User: The target is a DUF7678 domain-containing protein from Bacillota: MWEKGSLLIEGTVVKYWVKHYEEPSEEYGIEGGRISKMELRIGGEVTLSYERGWGKEPEDEISQLAYAILMKKYN

The starting binder is an antibody Fv: VH: QVQLVQSGAEVKKPGASVKVSCKAFGYTFTFYAMHWVRQAPGQGLEWVGWIIIFNGKTNYAQKFQGRVTMTRDTSISTAYMELSRLRSDDTAVYYCARNDEYIDSFGIWGQGTMVTVSS VL: DIQMTQSPSSVSASVGDRVTIACRASESVWEDLNWYQQRPGKAPQLLIYAASNRQSGVPSRFSGSGSGTDFTLTINSLQPEDFATYYCQQDFSFPFTFGGGTKLEIK

Predicted structure:
């Protein structure tokens, strides 16, 4: 199941795309959870990319906060 | 009332620089980003770049990289765009535009600042 | 860069007509597609965001549809104030890019 949305964090819109399942997976899930894919964008810049493994880990505080929120909500 | 008020028209010679201001009214300035968009006479719209007001981070379209600087002064709720090494094809109306809450679309626009570059 | 191609570049129509304007992205932008109206001598104004959502205050005769690469703006029952130039714009990937515009003229 795909979820697309946005978060507002410290005056910054963070757009997200999350693919998640009903069951967790040690094979594909972030930390063995339900999320198989996640992408964050601040404006038009990708700040986080996970596709059954890390492509880009969040390095900025705003993306790290967005990641924590989405992990709690979907993982 | 939410609005963006820009500085007045500028006439410049090739090689000069211009700094356009955009003063925000009626909202919390640091809660939004600011974009700059230009429009040459009789032409379409072109995105120049943006600044995240809260932290000052910027991204610029490649063609302006190295010639444009976007800044802000949160004490007076004002964003700035400076374009250097001007040439005649920089002649355009320059707009500031604010994103809307939770989306990156441009819901609030300044009135525009005409910058004319002529030799 | 993602190129946005608008068609037609201009259209002549009468008050009361239905007009459809197309916008094609060179690669998928999902639903991250906006529509703006620009009246002569004025700044652009947001009409539609995220492909299909009307901005507050925009009349219901304006509607947007599409996803991925193909998008449309439809204006039902044109009014005199609708004669303007319309731009699509993607906000998926930097640089944000606009279509070339569609000038809507009175017939």
């Amino acid at each position: 199941m795909w979820e697309k949305g946005s978060l507002l964090i410290e005056g910054t819109v963070v757009k997200y795309w999350v693919k998640h399942y009903e069951e967790p997976s040690e094979e594909y899930g972030i930390e063995g959870g339900r999320i198989s894919k996640m992408e964050l964008r601040i404006g038009g810049e990708v700040t986080l990319s996970y596709e059954r493994g890390w492509g880009k880990e969040p390095e900025d505080e705003i993306s790290q906060l967005a990641y924590a929120i989405l992990m709690k909500k979907y993982n | 009332q939410v609005q963006l008020v820009q500085s007045g028209a500028e006439v410049k010679k090739p090689g000069a620089s211009v700094k356009v201001s955009c003063k925000a009214f009626g909202y919390t300035f640091t809660f939004y980003a600011m974009h700059w968009v230009r429009q040459a006479p009789g032409q379409g719209l072109e995105w120049v770049g943006w600044i995240i007001i809260f932290n000052g981070k910027t991204n610029y379209a490649q063609k302006f990289q190295g010639r444009v600087t976007m800044t802000r002064d949160t004490s007076i709720s004002t964003a700035y765009m400076e374009l250097s090494r001007l040439r005649s094809d920089d002649t355009a109306v320059y707009y500031c535009a604010r994103n809307d809450e939770y989306i990156d679309s441009f819901g609030i626009w300044g009135q525009g600042t005409m910058v004319t570059v002529s030799s | 860069d993602i190129q946005m191609t608008q068609s037609p570049s201009s259209v002549s129509a009468s008050v009361g007509d239905r007009v459809t304007i197309a916008c094609r992205a060179s690669e998928s932008v999902w639903e991250d597609l906006n529509w703006y109206q620009q009246r002569p001598g004025k700044a652009p104004q947001l009409l539609i965001y995220a492909a299909s959502n009307r901005q507050s205050g925009v009349p219901s005769r304006f509607s947007g549809s599409g996803s991925g690469t193909d998008f449309t703006l439809t204006i039902n029952s044109l009014q005199p104030e609708d004669f303007a130039t319309y731009y699509c714009q993607q906000d998926f990937s930097f640089p944000f890019t606009f279509g070339g515009g569609t000038k809507l003229e009175i017939k």

How does it sit on the target?

Advisor: Every structure and binding outcome here comes from computation, not measurement. Numbering runs sequentially along each chain, and binder residues are marked VH or VL.

The Fv covers several target strands and their connecting loops. VH Asp104, VL Asp32 and VL Asp91 form salt bridges with target Lys15, and VL Asp32 also reaches Lys4. VL Trp30 and VL Phe92 rest against target Trp17, while VH Trp50, VL Phe94 and VL Phe96 gather around the Gly43–Gly44 loop. VH Tyr102 lies along target Ser6 to Leu8, and VH Phe54 meets Glu10.

User: What is the net effect on binding of changing VH phenylalanine 31 to serine?

Advisor: A predicted net gain, so this mutant becomes the parent. In CDR-H1, the phenylalanine only grazes target Leu8 and Gly11, and serine still brushes Gly11. A small polar residue may suit a spot where a large hydrophobic ring finds little to cover.

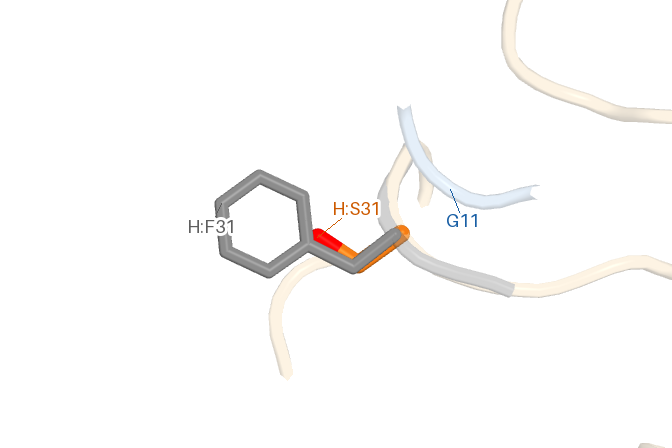
VH phenylalanine 31 to serine beside target Gly11, with the old side chain gray, the new one orange and the target blue. Only one of the repeated predictions is pictured each time, with dashes for its possible hydrogen bonds; a bond that most other predictions lack is treated as absent in the text.

User: Are VH tryptophan 50 to lysine and VH glutamate 101 to lysine together expected to increase affinity?

Advisor: No; a large decrease is expected. In the parent, VH Trp50 lies against target Ile42 and Gly43, and VH Glu101 against Leu8. The mutant cannot be placed reliably. Losing the ring and adding positive charge near a lysine-bearing surface could both hurt.

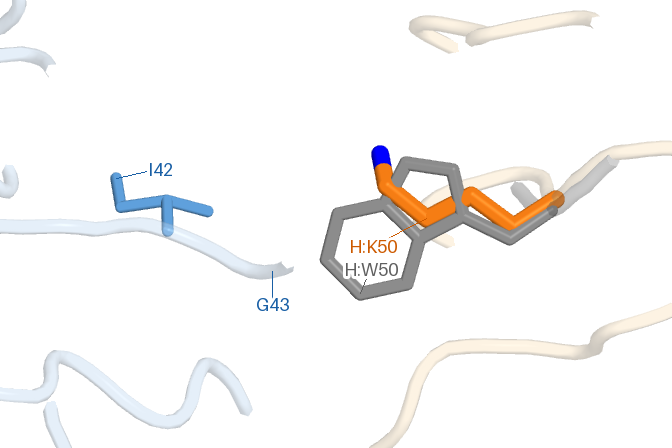
VH tryptophan 50 to lysine, overlaid on the parent's pose, with target Ile42 and Gly43.

User: Describe the change in predicted affinity from VH lysine 57 to alanine with VL phenylalanine 92 to methionine.

Advisor: Predicted affinity falls sharply. The substitutions remove a CDR-H2 salt bridge to target Glu45 and a CDR-L3 ring that sits against target Trp17 and Arg41. No trustworthy pose emerges, and either loss could be responsible.

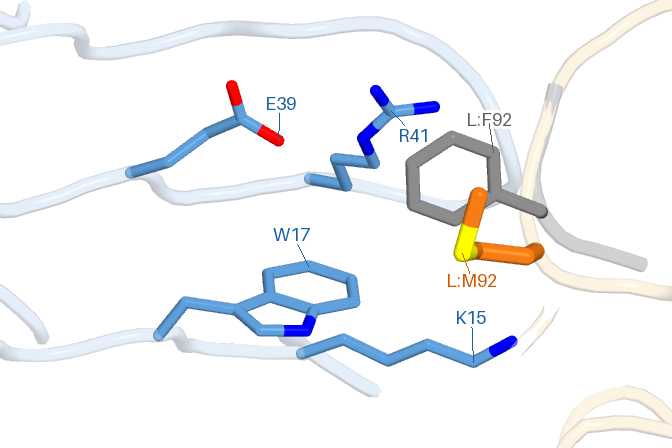
VL phenylalanine 92 to methionine, with target Lys15, Trp17, Glu39 and Arg41.

User: Would you expect VH tryptophan 50 to histidine to help the binder engage?

Advisor: No, it is predicted to hinder engagement. Histidine keeps no stable contact, probably because its smaller ring cannot reach target Ile42 and Gly43. Contacts appear elsewhere with target Leu8, Gly11 and Val13, but the losses include the VH Lys57 salt bridge and the VL Phe92 backbone hydrogen bond to target Arg41.

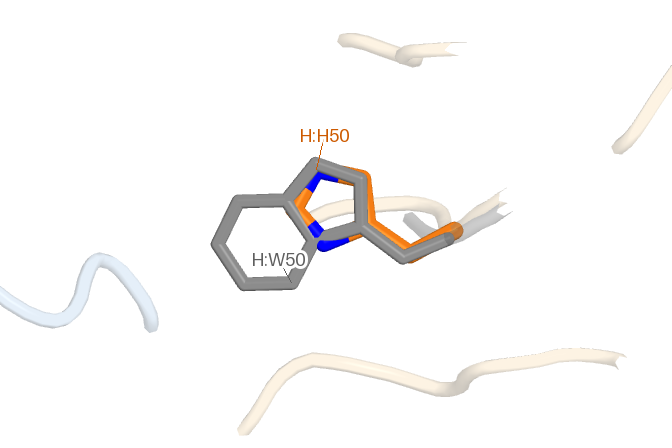
VH tryptophan 50 to histidine, with the parent overlaid on the mutant's pose.

User: Does VH isoleucine 103 to tyrosine with VL glutamate 31 to aspartate improve binding, or is it a liability?

Advisor: It greatly improves predicted binding, and both substitutions pass into the parent. The glutamate in CDR-L1 hardly meets target Lys4, whereas the shorter aspartate forms a salt bridge with it. VH residue 103 only skims target Val13 either way, and VH Asn59 gains a hydrogen bond to target Glu45. Better charge pairing is a plausible cause, but neither substitution is tested alone.

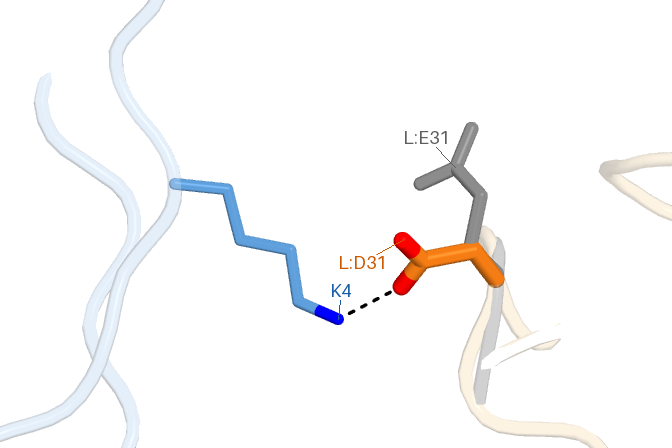
VL glutamate 31 to aspartate, with target Lys4.

User: What is the net effect of VH serine 31 to asparagine plus VL phenylalanine 94 to leucine?

Advisor: A net loss in predicted binding. Asparagine, like serine, just brushes target Gly11. Leucine keeps the backbone hydrogen bond to target Gly44 and the packing against Gly44 and Glu45, but gives up Gly43. Other contacts form, including a VH Trp50 hydrogen bond to that glycine's backbone, so the contacts do not clearly explain the loss.

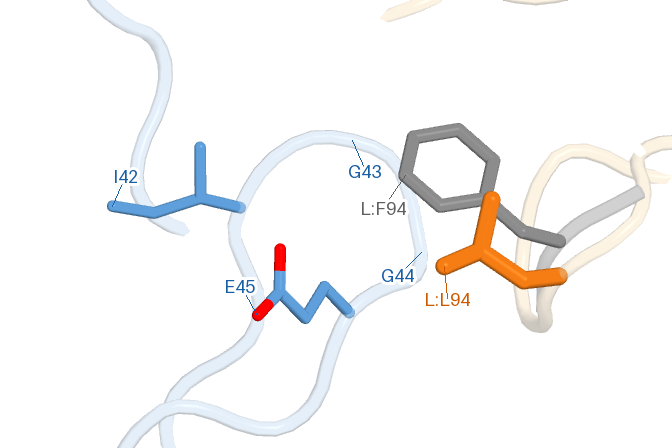
VL phenylalanine 94 to leucine, with target Ile42 through Glu45.

User: Is VH aspartate 100 to glutamine expected to increase affinity?

Advisor: Yes, an increase is expected, and this mutant is the new parent. Both side chains at this CDR-H3 position make only glancing contact with target Val13, so no new interaction accounts for the gain. Removing a charge from an acidic loop might favor its bound shape.

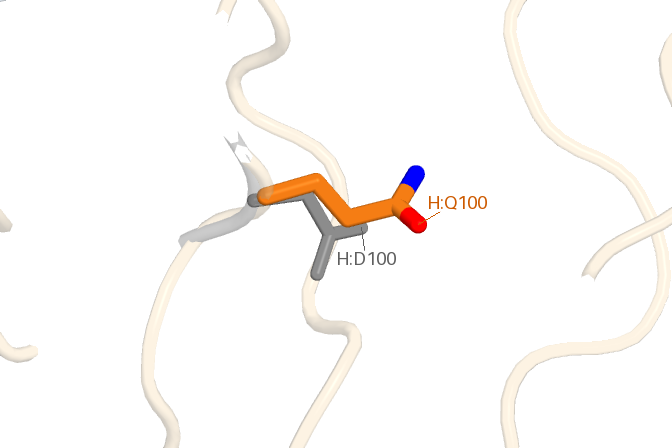
VH aspartate 100 to glutamine in close-up.

User: How does predicted affinity change with VH glutamate 101 to alanine?

Advisor: Predicted affinity holds about steady, and the parent is kept. The glutamate now only grazes target Leu8, and alanine makes no lasting contact, which suggests this side chain contributes little.

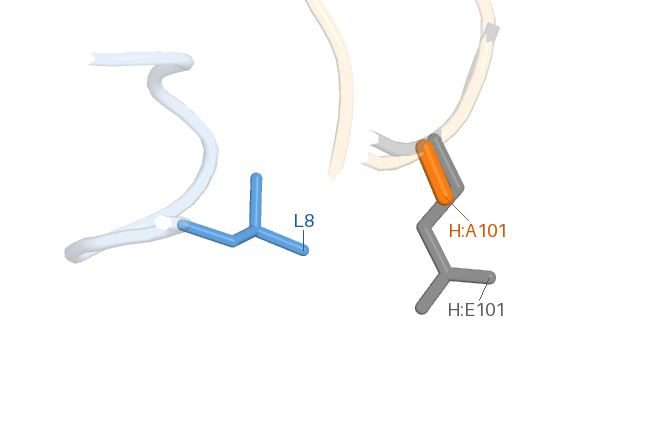
VH glutamate 101 to alanine, with target Leu8.

User: Would you expect VL phenylalanine 94 to alanine to help?

Advisor: No, modelled engagement seems unaffected, so the parent stays. Alanine loses the ring's contacts with target Gly43 and Glu45 but still lies against Gly44 and keeps their backbone hydrogen bond. VH Trp50 leaves target Ile42 and, with VH Asn59, settles against Glu45, perhaps compensating.

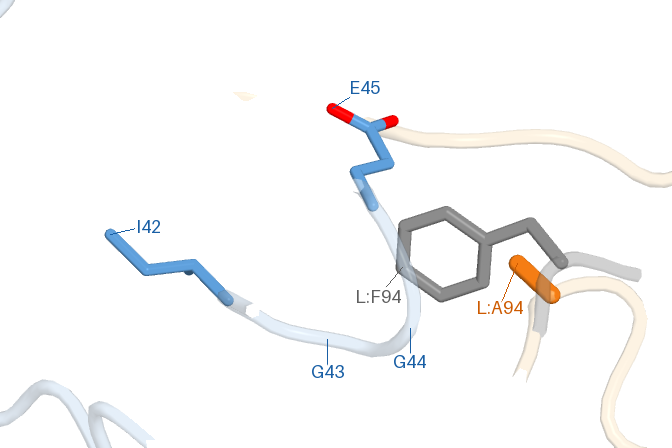
VL phenylalanine 94 to alanine, with target Ile42 through Glu45.

User: Is VH glutamine 100 to tyrosine an improvement or a liability?

Advisor: It's a predicted liability. Tyrosine loses even the faint contact with target Val13. VH Asp104 now leans on that valine, but VH Tyr102 comes away from target Leu7. The bulky ring may disturb how CDR-H3 follows the strand.

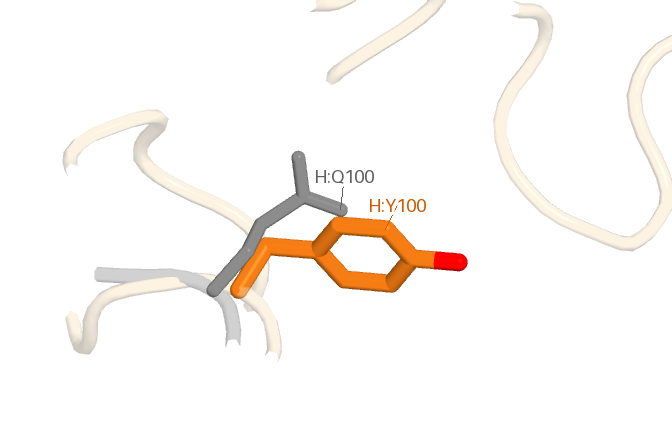
VH glutamine 100 to tyrosine in close-up.

User: What is the net effect of VH tryptophan 50 to valine with VL phenylalanine 92 to valine?

Advisor: A large net loss in computed binding. VH Val50 no longer holds target Ile42 and Gly43, and VL Val92 leaves Trp17 and Arg41. It takes over the backbone hydrogen bond to target Gly44 from VL Phe94, which also loses packing. Short branched side chains seem unable to fill in for the rings, though their separate effects are unresolved.

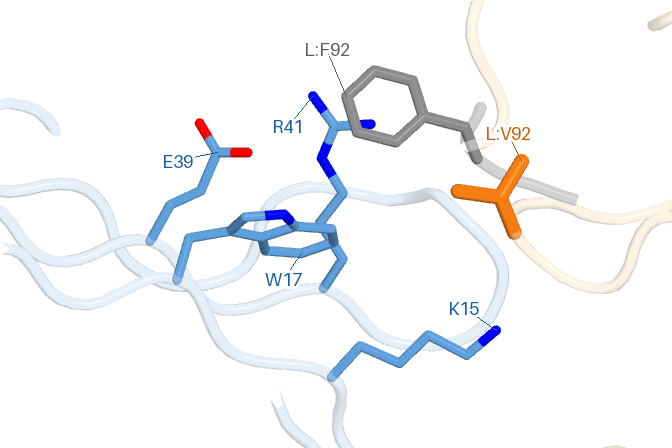
VL phenylalanine 92 to valine, with target Lys15, Trp17, Glu39 and Arg41.

User: Is VL phenylalanine 92 to glutamine expected to increase affinity?

Advisor: No; a steep decrease is expected. Glutamine still meets target Trp17 and Arg41, keeps the backbone hydrogen bond to Arg41 and even adds another hydrogen bond to it. The kind of contact probably matters: a flat aromatic face suits an indole and a guanidinium group, while a flexible amide is costly to take out of water.

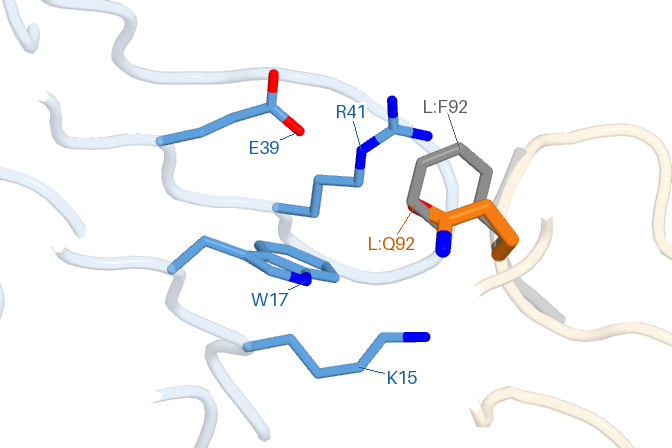
VL phenylalanine 92 to glutamine, with target Lys15, Trp17, Glu39 and Arg41.

User: Describe the change in predicted affinity from VH aspartate 104 to glycine with VL phenylalanine 94 to arginine.

Advisor: Predicted affinity falls a long way. The parent's aspartate pairs with target Lys15 and its phenylalanine covers Gly43 to Glu45, but the mutant's placement is too uncertain to read. Glycine removes the charge and may loosen CDR-H3, while arginine may fit poorly against the target's glycine loop.

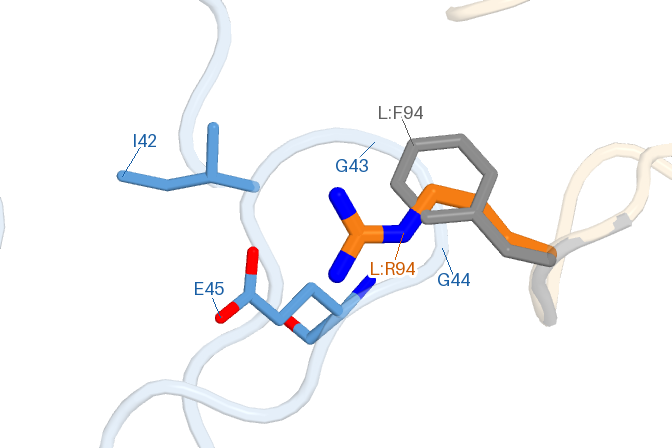
VL phenylalanine 94 to arginine, overlaid on the parent's pose, with target Ile42 through Glu45.

User: Would you expect VH serine 31 to asparagine and VH tyrosine 32 to glutamate to help?

Advisor: No, they are predicted to hinder engagement severely. Both positions sit at the parent's rim, lightly touching target Gly11. The mutant adopts a different pose, with VH Asn31 against target Val46 and VH Glu32 paired with Arg41 but close to the target's Glu39 and Glu51. Those like charges probably repel.

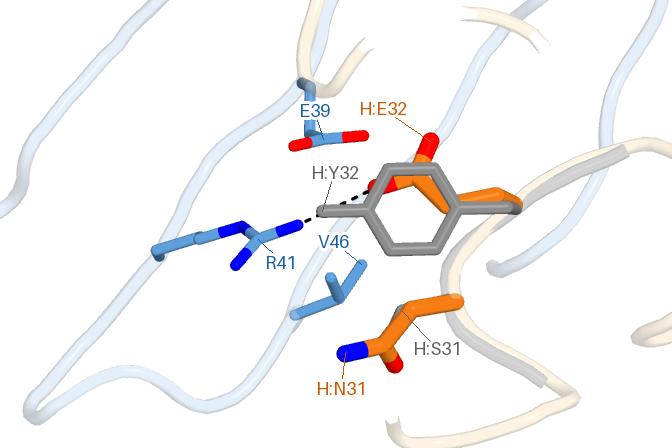
VH serine 31 to asparagine and tyrosine 32 to glutamate, with the parent overlaid on the mutant's pose beside target Glu39, Arg41 and Val46.

User: Does VL aspartate 91 to threonine improve binding, or is it a liability?

Advisor: It's a liability in the predictions. Threonine keeps the backbone hydrogen bond to target Lys15 but cannot form the salt bridge, and VL Phe94 loses its backbone bond to target Gly44. The negative charge seems to matter even with other aspartates around that lysine.

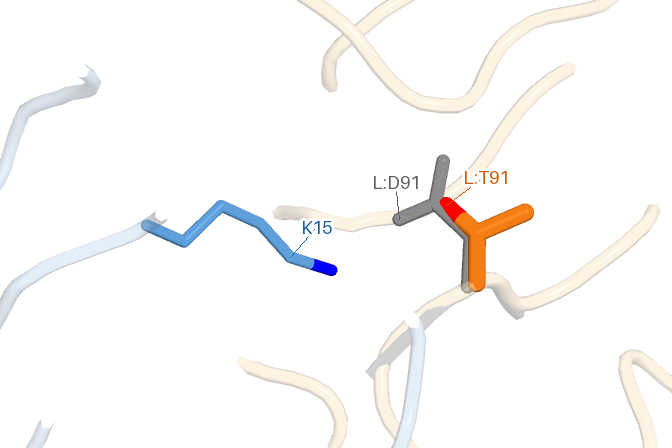
VL aspartate 91 to threonine, with target Lys15.

User: What is the net effect of VL phenylalanine 92 to glutamine with VL phenylalanine 94 to threonine?

Advisor: A large predicted net loss. Glutamine keeps target Trp17 and the backbone bond to Arg41, but not the packing against that arginine. Threonine touches only target Gly44, without the hydrogen bond, and VH contacts with target Leu7, Glu10 and Ile42 disappear as others form at Gly43 and Glu45. The glutamine is very damaging alone, so it could account for much of this.

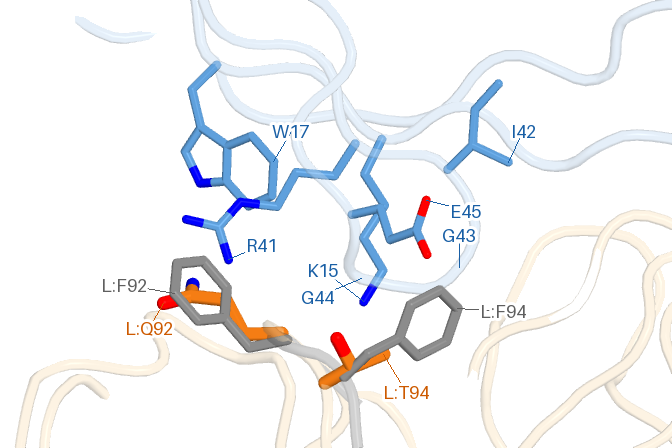
VL phenylalanine 92 to glutamine and phenylalanine 94 to threonine, with target Lys15, Trp17 and Arg41 through Glu45.

User: Is VH aspartate 104 to methionine with VL serine 93 to methionine expected to increase affinity?

Advisor: No; a large decrease is expected. VH Met104 rests against target Val13 and Lys15 but offers the lysine no countercharge. VL residue 93 only skims target Arg41 and Gly44 before and after. The lost salt bridge is the likelier cause, though it is not isolated.

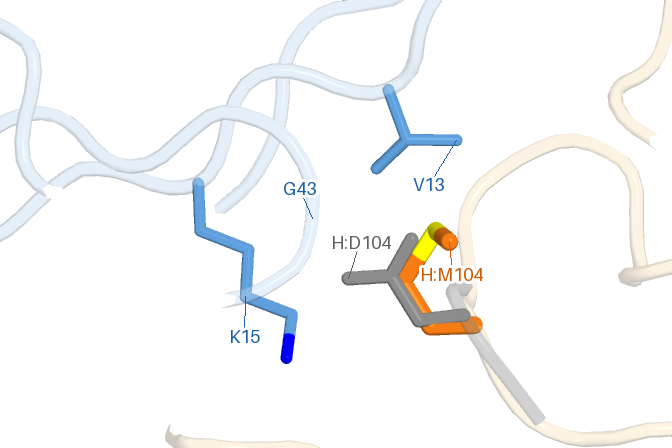
VH aspartate 104 to methionine, with target Val13, Lys15 and Gly43.

User: Which design ranks highest overall?

Advisor: The one carrying VH phenylalanine 31 to serine, VH aspartate 100 to glutamine, VH isoleucine 103 to tyrosine and VL glutamate 31 to aspartate. It is predicted to bind far better than the start, with a confidently modelled interface.

Its sequence is: VH: QVQLVQSGAEVKKPGASVKVSCKAFGYTFTSYAMHWVRQAPGQGLEWVGWIIIFNGKTNYAQKFQGRVTMTRDTSISTAYMELSRLRSDDTAVYYCARNQEYYDSFGIWGQGTMVTVSS VL: DIQMTQSPSSVSASVGDRVTIACRASESVWDDLNWYQQRPGKAPQLLIYAASNRQSGVPSRFSGSGSGTDFTLTINSLQPEDFATYYCQQDFSFPFTFGGGTKLEIK

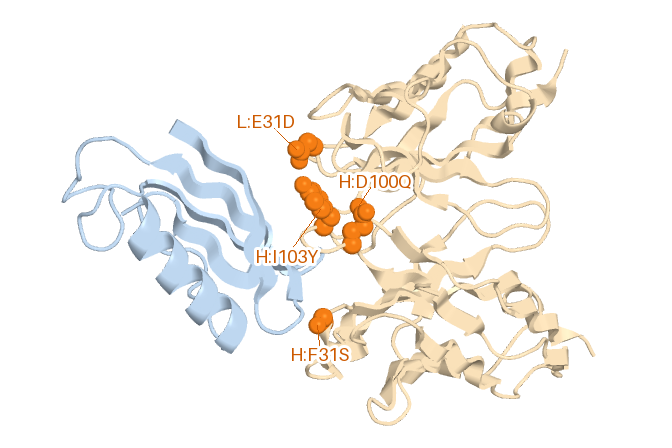
The final complex, with the target pale blue, the binder pale orange and side chains that differ from the start as orange spheres.

User: What does this target want from a binder?

Advisor: The predictions favor acidic side chains facing its lysines: VL Asp31 and VL Asp32 at target Lys4, and VL Asp32, VL Asp91 and VH Asp104 at Lys15. They also favor large aromatics at VL Phe92, against target Trp17 and Arg41, and at VH Trp50, against Ile42 and Gly43. Single substitutions support VL Asp91, VL Phe92 and VH Trp50 most directly.

Around these, VH Tyr102 follows target Ser6 to Leu8, VL Trp30 meets Trp17, and VH Lys57 and VH Asn59 give Glu45 polar partners. At VL 94, alanine serves about as well as phenylalanine, and both keep the backbone bond to target Gly44. At the margins, the predictions prefer modest, neutral polar residues: serine at VH 31 and glutamine at VH 100.

They disfavor removing the acids around target Lys15, putting smaller or polar residues at VH 50 or VL 92, and placing a bulky ring at VH 100. An extra hydrogen bond is not predicted to make up for losing the aromatic face at VL 92.